Researcher: This site on anhydro-N-acetylmuramic acid kinase from Bartonella mixes small nonpolar patches with acidic side chains and exposed loop backbone. How does a 64-residue minibinder cover the greasy parts while satisfying the polar ones?

The target sequence is: MRATKTAIGLMSGTSMDGIDAAVLVSDGENEIKIIGHLSSQYDTNFRKRLKEILDDVTEVKSRDELPVAALTIERELTLRHADIVKKLLKKYGMLPADVNLVGFHGQTILHKPESGLTIQLGDGKLLAQNCGIDVIFDLRSNDMKHGGQGAPLVPVYHRALIKKMKGKIDFPVAFVNIGGISNLTFIGKNDELYAFDCGPGNVLIDQWMSLRRDKPYDRNGEAGLHGTIIEPIVEAYRHHPFFNEKKSGSLDWRSFEPLSDNTISVEDGAATLSFITAYGIVNSFRHLPILPKTLVVSGGGAYNHAIMASLESLAKEYDIVTLTAQSLNLSSDFIEAEAWAYLAIRSSYGLPITFPTTTGCSSPQSGGVLAKHGF

The starting binder is: MFRDRYRFRFLGRDFFLDERDRSEDNFDRFFDKNLRPYFKGLRSAYNFFKKIQYQKFKKFLRRR

Backbone model:
Amino acid sequence: MRATKTAIGLMSGTSMDGIDAAVLVSDGENEIKIIGHLSSQYDTNFRKRLKEILDDVTEVKSRDELPVAALTIERELTLRHADIVKKLLKKYGMLPADVNLVGFHGQTILHKPESGLTIQLGDGKLLAQNCGIDVIFDLRSNDMKHGGQGAPLVPVYHRALIKKMKGKIDFPVAFVNIGGISNLTFIGKNDELYAFDCGPGNVLIDQWMSLRRDKPYDRNGEAGLHGTIIEPIVEAYRHHPFFNEKKSGSLDWRSFEPLSDNTISVEDGAATLSFITAYGIVNSFRHLPILPKTLVVSGGGAYNHAIMASLESLAKEYDIVTLTAQSLNLSSDFIEAEAWAYLAIRSSYGLPITFPTTTGCSSPQSGGVLAKHGF
Amino acid sequence: MFRDRYRFRFLGRDFFLDERDRSEDNFDRFFDKNLRPYFKGLRSAYNFFKKIQYQKFKKFLRRR
């Protein structure tokens, strides 16, 4: 069919922790061979400067309005991405000529789908020149021009990964990532693809642990495992409009107020919020054409045993088997970077990367802008 | 005879609001009397739930 290409994917998430990179070989369809990965963290000073720009730049209407300070950070960000590309190549004994494409997500600074506006910091031309590899970047803009939300883009990669599991797990499959929020990709027996947000993932639990214990998260779900779920709190959160909307969509996590009651134990709060995360995932099945038979869980929340216990318990009521992505030998830490490599290859072939049932676009859309390294 | 009331369910019980509860003071009084006992000591959860229901109730009244 299509020839395979080798691509590097680069991902810098909303956490602003650093850069994840992955290299893989794919035909843009079902053939996927992961070669390797590398991550780097931003130093504290750069992270602070990046956060200040993201907080300050809220009202621009286009890239042309970006202040000089944002463009300065964009250049520095781009050179840091070029550096990790070079280090990744060295780690795996590769030369720039061995790689066809770099998929460059960049750093989202603004995303206003209601206004058709999405801006990622990242200079694709500079990256291509500096690393000596053609770059595909700006993968969200075409989707939004065609009525989409500009996110999520990873679902087509989730489908490709999960299709390799035919014969090992029962379809339909719900692939759920538990990050700060929880999101779901549904893969049907006939390659049907749906994607949407489910609810809070770790965010409410993390806020609770920060408030009560000055800790960034509930490690392994230790607090939640020792707590008792508080029914009035669960019932109050279940009334949130997001859990009751007919149409699936994207979550603004800030619309869920943090739990701050100090009259209950840290353990009881963590258990209760872990159950709310699990509830959001199972409740979101109302948006699916049929129930999944298998639920595959990825992301940092998959290591939270309180979340997973509640999720397994709720899913069992529908005879749904719950598995972790780790148990299937899927990389939970680098899936997004891998996805950007895969998306670059699909873009290069003009293959769709977004769909009406994922982003809400009018019809399947490709995307991305090519920057050649020799120009 | 004919009931045109906003309804929500909480912990297996139904609660109803109508035009008499339209003002924020009357809404708060309804909630303090009927819902606060279920939230004993859970001030943030109570306020969160009340805010949600107040917004839904206002929307219901406009649609009429």

Modeller: All structures and outcomes here are computed, and only experiments could confirm them. Residues numbered above 200 are the target's; the rest are the binder's. The start is our current lead.

Researcher: Do Leu11 to Asp and Ile52 to Ser make the binder stick better?

Modeller: No, predicted binding is far worse, with no reliable placement. In the lead, Leu11 rests against Glu231, Pro232 and Glu235, and Ile52 against His239 and His240. Both mutations remove nonpolar surface, and Asp may also repel the glutamates.

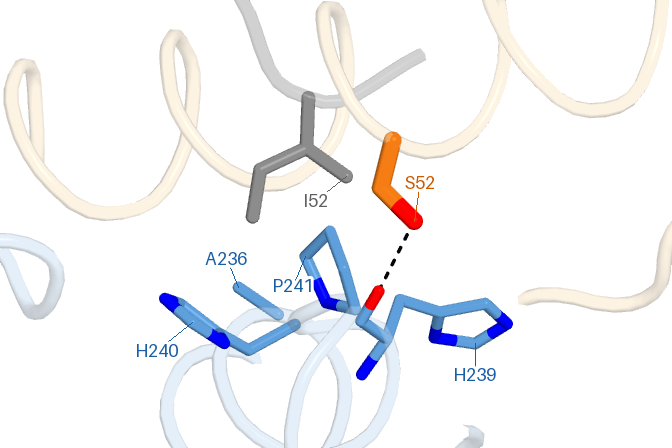
Ile52 to Ser near target His239 and His240, with the old side chain gray, the new one orange and target residues blue. These views use one predicted model apiece and draw its polar contacts as dashes; the text goes by what most predictions agree on, which may be fewer bonds.

Researcher: Would Phe39 to Gln with Ile52 to Phe be worth keeping?

Modeller: No, computed binding declines steeply, and the docking becomes uncertain. Gln may be too polar to replace Phe39 against Ala236, or Phe too bulky beside the histidines.

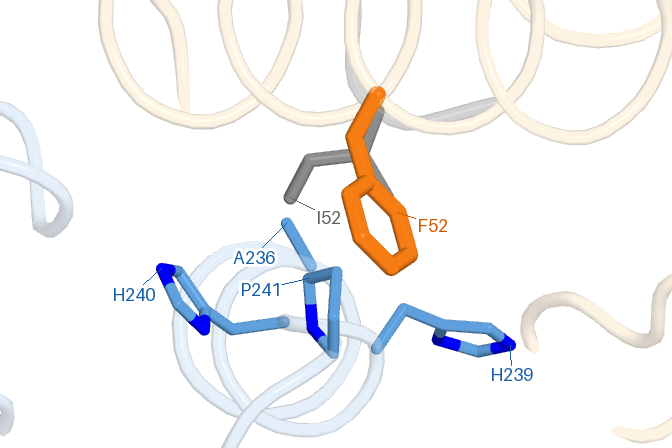
Ile52 to Phe near target His239 and His240, overlaid on the lead's pose.

Researcher: Any penalty from Lys51 to Ile and Gln53 to Ser?

Modeller: Yes, a large predicted penalty, leaving no dependable pose. Ile cannot reproduce Lys51's salt bridge to Glu257. Gln53 only grazes His239, so the lost charge is a plausible cause, though untested alone.

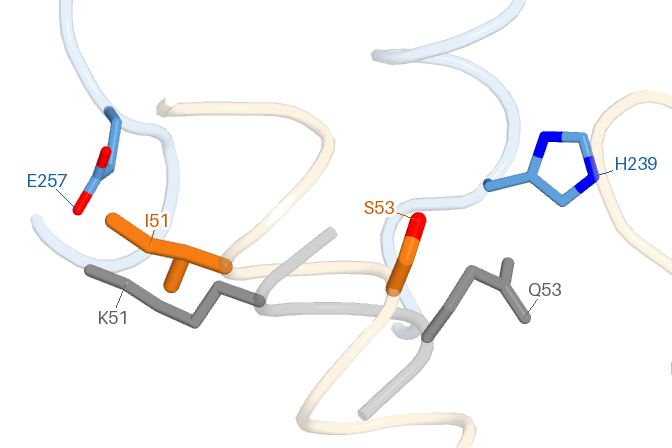
Lys51 to Ile and Gln53 to Ser near target Glu257 and His239, overlaid on the lead's pose.

Researcher: How would you categorise Asn47 to Arg with Phe48 to Ile?

Modeller: Affinity-enhancing in the prediction, so this becomes the current lead. Asn47 has no steady contact, whereas Arg forms a salt bridge with Glu257. Ile48 keeps Phe's contacts with Tyr237 and Glu257 but gives up His240, and Ser44 settles against Asp261. Either charge pairing or better fit could be responsible.

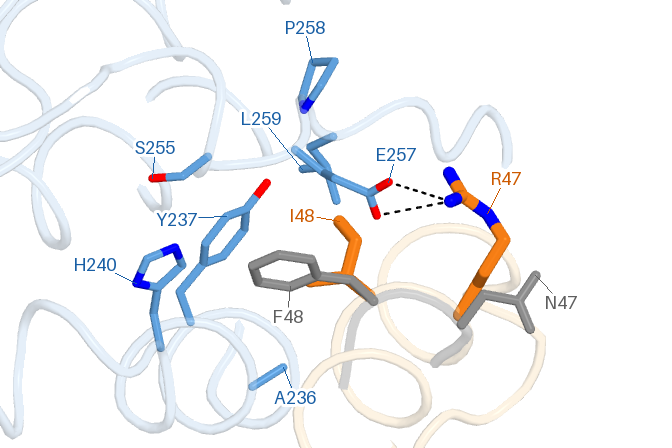
Phe48 to Ile and Asn47 to Arg near target Tyr237, His240 and Glu257.

Researcher: How is binding affected by Tyr38 to Glu and Ser44 to Met?

Modeller: Very negatively in the model, which finds no convincing arrangement. Tyr38 only brushes Pro232, but Ser44 nestles against Ser260 and Asp261, hydrogen bonding to both. Met lacks the hydroxyl and probably needs more room.

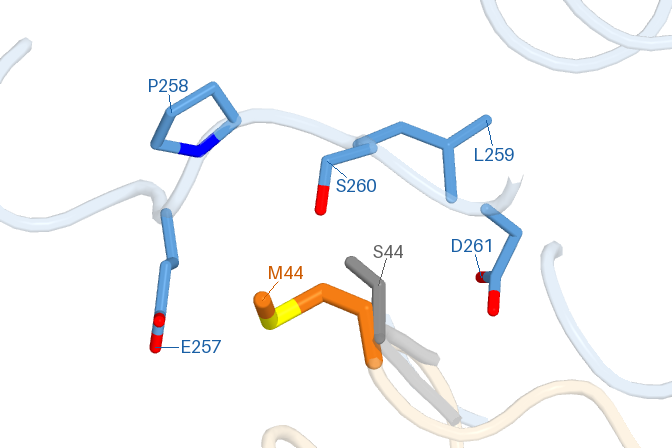
Ser44 to Met beside target Ser260 and Asp261.

Researcher: Are Phe10 to Leu and Leu11 to Ser bad news?

Modeller: Yes, predicted binding suffers. Leu10 keeps Glu235 but loses Pro232, while Ser11 abandons Glu231 and Pro232 and hardly reaches Glu235. Phe39 and Leu42 pick up Pro232, apparently without compensating for the smaller side chains.

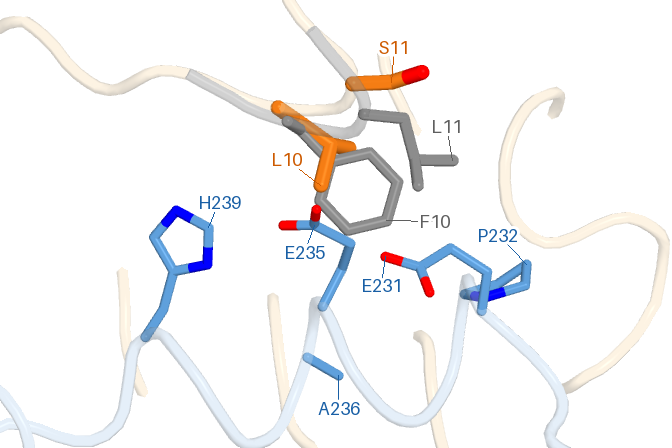
Phe10 to Leu and Leu11 to Ser near target Glu231, Pro232 and Glu235.

Researcher: Do Asp25 to Glu and Lys56 to Asn help it stick?

Modeller: Yes, predicted binding improves, and both carry forward. Position 25 has no steady target contact either way, and Asn56 makes the same hydrogen bond to His239's backbone as Lys. The contacts don't explain the gain.

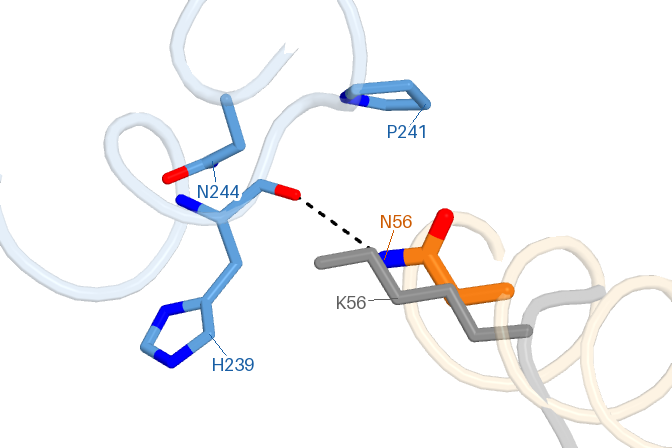
Lys56 to Asn near target His239, Pro241 and Asn244.

Researcher: Would Ser44 to Ile and Gln53 to Glu be worth adopting?

Modeller: No, modelled binding falls sharply, with no trustworthy pose. Branched Ile cannot supply Ser44's side-chain hydrogen bonds and may crowd the loop at Ser260. Glu53 also adds negative charge near His239, on a broadly acidic site.

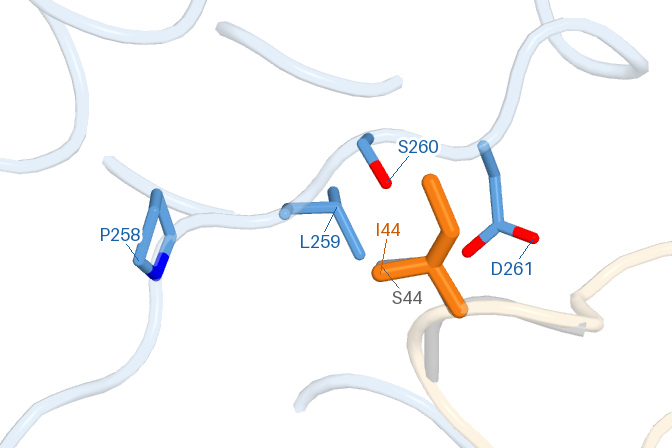
Ser44 to Ile beside target Ser260 and Asp261, overlaid on the lead's pose.

Researcher: Is there a cost to Arg9 to Leu and Leu42 to Ser?

Modeller: Yes, a heavy predicted cost, and the binder's position is unresolved. Arg9 bonds to His239 through its backbone, which Leu could in principle preserve. Leu42 lies against Ile233 and Asp261, and Ser probably leaves that patch uncovered.

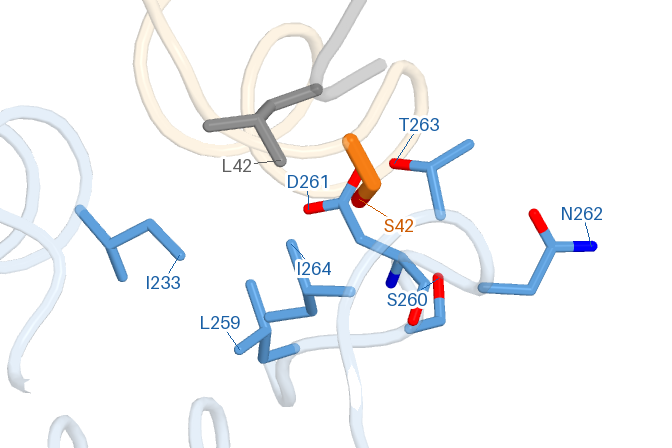
Leu42 to Ser near target Ile233 and Asp261, overlaid on the lead's pose.

Researcher: Which category fits Leu42 to His with Phe49 to Leu?

Modeller: Strongly affinity-reducing, as computed. His42 trades Ile233 and Asp261 for Pro232, while Leu49 retains Ala236 and His239. Phe10, Leu11 and Phe39 each lose a contact, so despite gains at Gly41 and Ala45, the nonpolar fit seems to loosen.

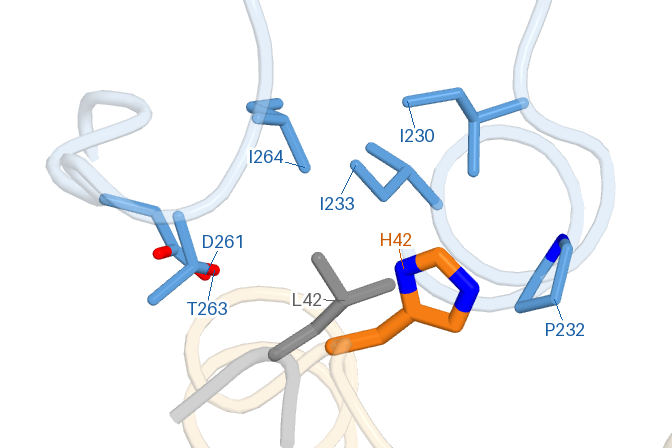
Leu42 to His near target Pro232, Ile233 and Asp261.

Researcher: What do Leu42 to Met and Ala45 to Asp do to binding?

Modeller: They weaken it greatly in the prediction, and no clear pose emerges. Met stays nonpolar but changes the shape offered to Ile233. Ala45 hydrogen bonds to Asp261 through its backbone, so Asp there likely brings two negative charges together.

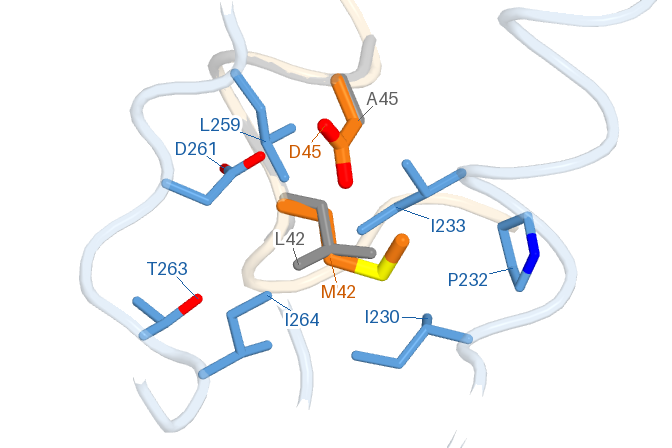
Leu42 to Met and Ala45 to Asp near target Ile233 and Asp261, overlaid on the lead's pose.

Researcher: Do Ser23 to Asp and Gln53 to Ile spell trouble?

Modeller: No, predicted binding rises, making this the current lead. Ile53 sits against His239, which Gln only skims, and may cover the ring better. Position 23 makes no steady contact before or after, though an indirect contribution is possible.

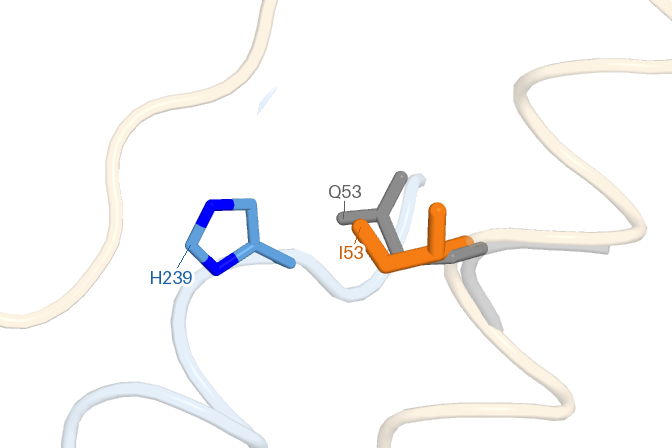
Gln53 to Ile beside target His239.

Researcher: Does it hold tighter with Ser44 to Gln and Phe49 to Met?

Modeller: No, it is expected to bind far worse. Gln44 extends Ser's hydrogen bonding to Glu257 and Pro258, and Met49 keeps Ala236 and His239. But Leu11 loses Pro232, Phe39 loses Ala236 and Leu42 loses Ile233. The extra polar bonds may come at the expense of nonpolar fit.

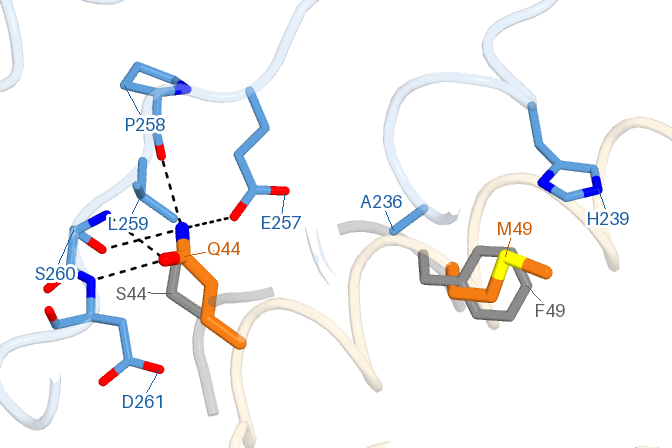
Ser44 to Gln and Phe49 to Met near target Ala236, His239, Glu257 and Ser260.

Researcher: Are Phe2 to Arg and Arg43 to Ser worth keeping?

Modeller: Not especially; predicted binding barely changes, so the lead stays. Position 2 has no steady contact either way. Ser43 preserves Arg's hydrogen bond to Asp261, which uses the binder's backbone and so probably tolerates the swap.

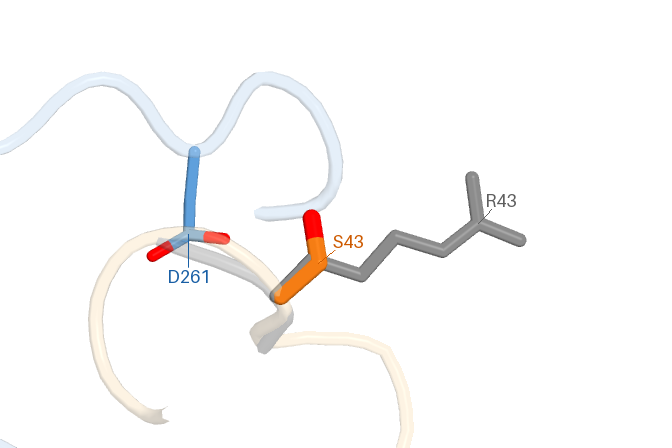
Arg43 to Ser beside target Asp261.

Researcher: Any penalty for Phe39 to Ile and Leu42 to Tyr?

Modeller: Yes, a predicted penalty. Ile39 keeps Pro232 but loses Ala236. Tyr42 keeps Ile233 and adds Ile230, Pro232 and Ile264, but leaves Asp261, while Ile48 loses Leu259. The wider reach may unsettle the binder against that loop.

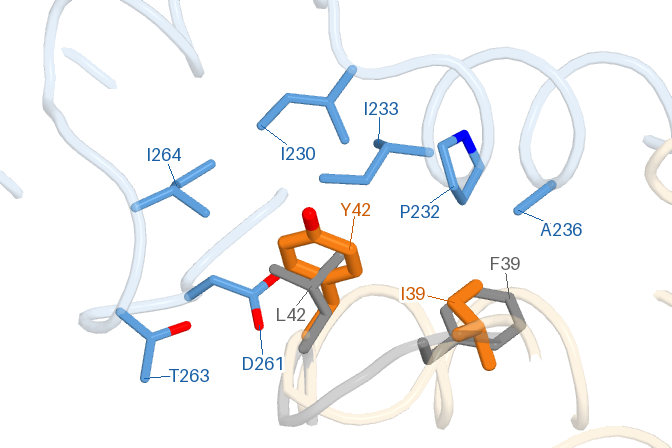
Leu42 to Tyr and Phe39 to Ile near target Pro232, Ile233, Ala236 and Asp261.

Researcher: How would you class Leu11 to Gln with Phe49 to Leu?

Modeller: Affinity-reducing in the model. Gln11 hydrogen bonds to Glu235 but gives up Leu's packing against Glu231, Pro232 and Glu235, probably a poor trade on an exposed surface. Leu49 keeps Phe's partners, though perhaps covering them less fully.

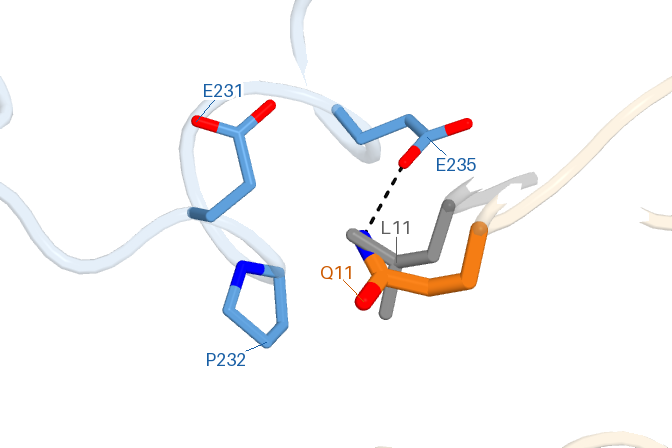
Leu11 to Gln near target Glu231, Pro232 and Glu235.

Researcher: How does binding respond to Phe10 to Ile and Ala45 to Leu?

Modeller: Very badly in the prediction, with no credible docking. Ile may not replace Phe10's ring over Pro232 and Glu235, and Leu may be too large where Ala45's backbone approaches Asp261.

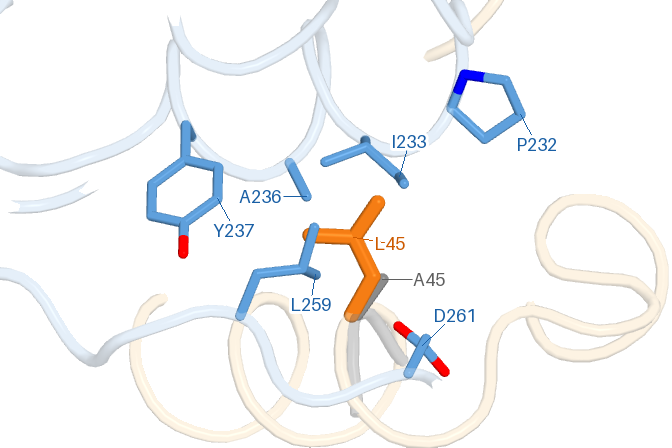
Ala45 to Leu near target Ile233, Tyr237 and Asp261, overlaid on the lead's pose.

Researcher: Which design is best overall?

Modeller: The one combining Ser23 to Asp, Asp25 to Glu, Asn47 to Arg, Phe48 to Ile, Gln53 to Ile and Lys56 to Asn. It is predicted to bind far better than the start, with a confidently modelled interface.

Its sequence is: MFRDRYRFRFLGRDFFLDERDRDEENFDRFFDKNLRPYFKGLRSAYRIFKKIIYQNFKKFLRRR

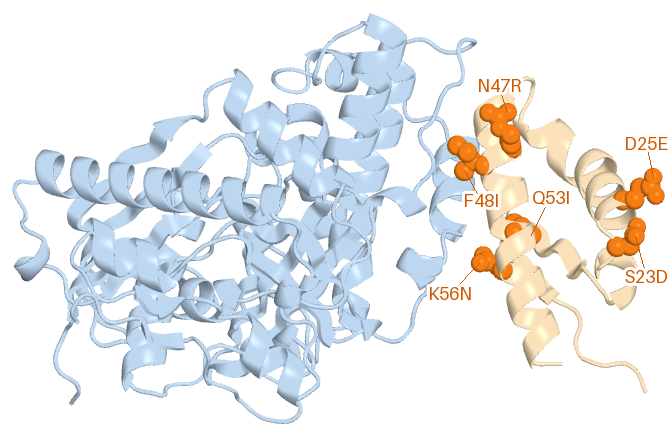
The final complex, with the target pale blue, the binder pale orange and side chains differing from the start as orange spheres.

Researcher: So what does this target want?

Modeller: Mutations came in pairs, so individual preferences are inferences. The predictions favor nonpolar cover along the target's helical patch: Phe10, Leu11 and Phe39 around Pro232, Leu42 on Ile233, Ile48 on Tyr237, and Phe49, Ile52 and Ile53 around His239. Arg9 and Asn56 add hydrogen bonds to His239.

At the Ser260 and Asp261 loop, they favor small Ser44 and Ala45, with backbone hydrogen bonds from positions 43 to 45. Positive charge suits the flanking glutamates: Lys51 pairs with Glu257 and Lys59 with Glu245, although Arg47's bridge is not evident in the final model.

They argue against enlarging positions 44 and 45, replacing Leu42, putting acids beside the target's acids, and trading nonpolar cover for extra hydrogen bonds.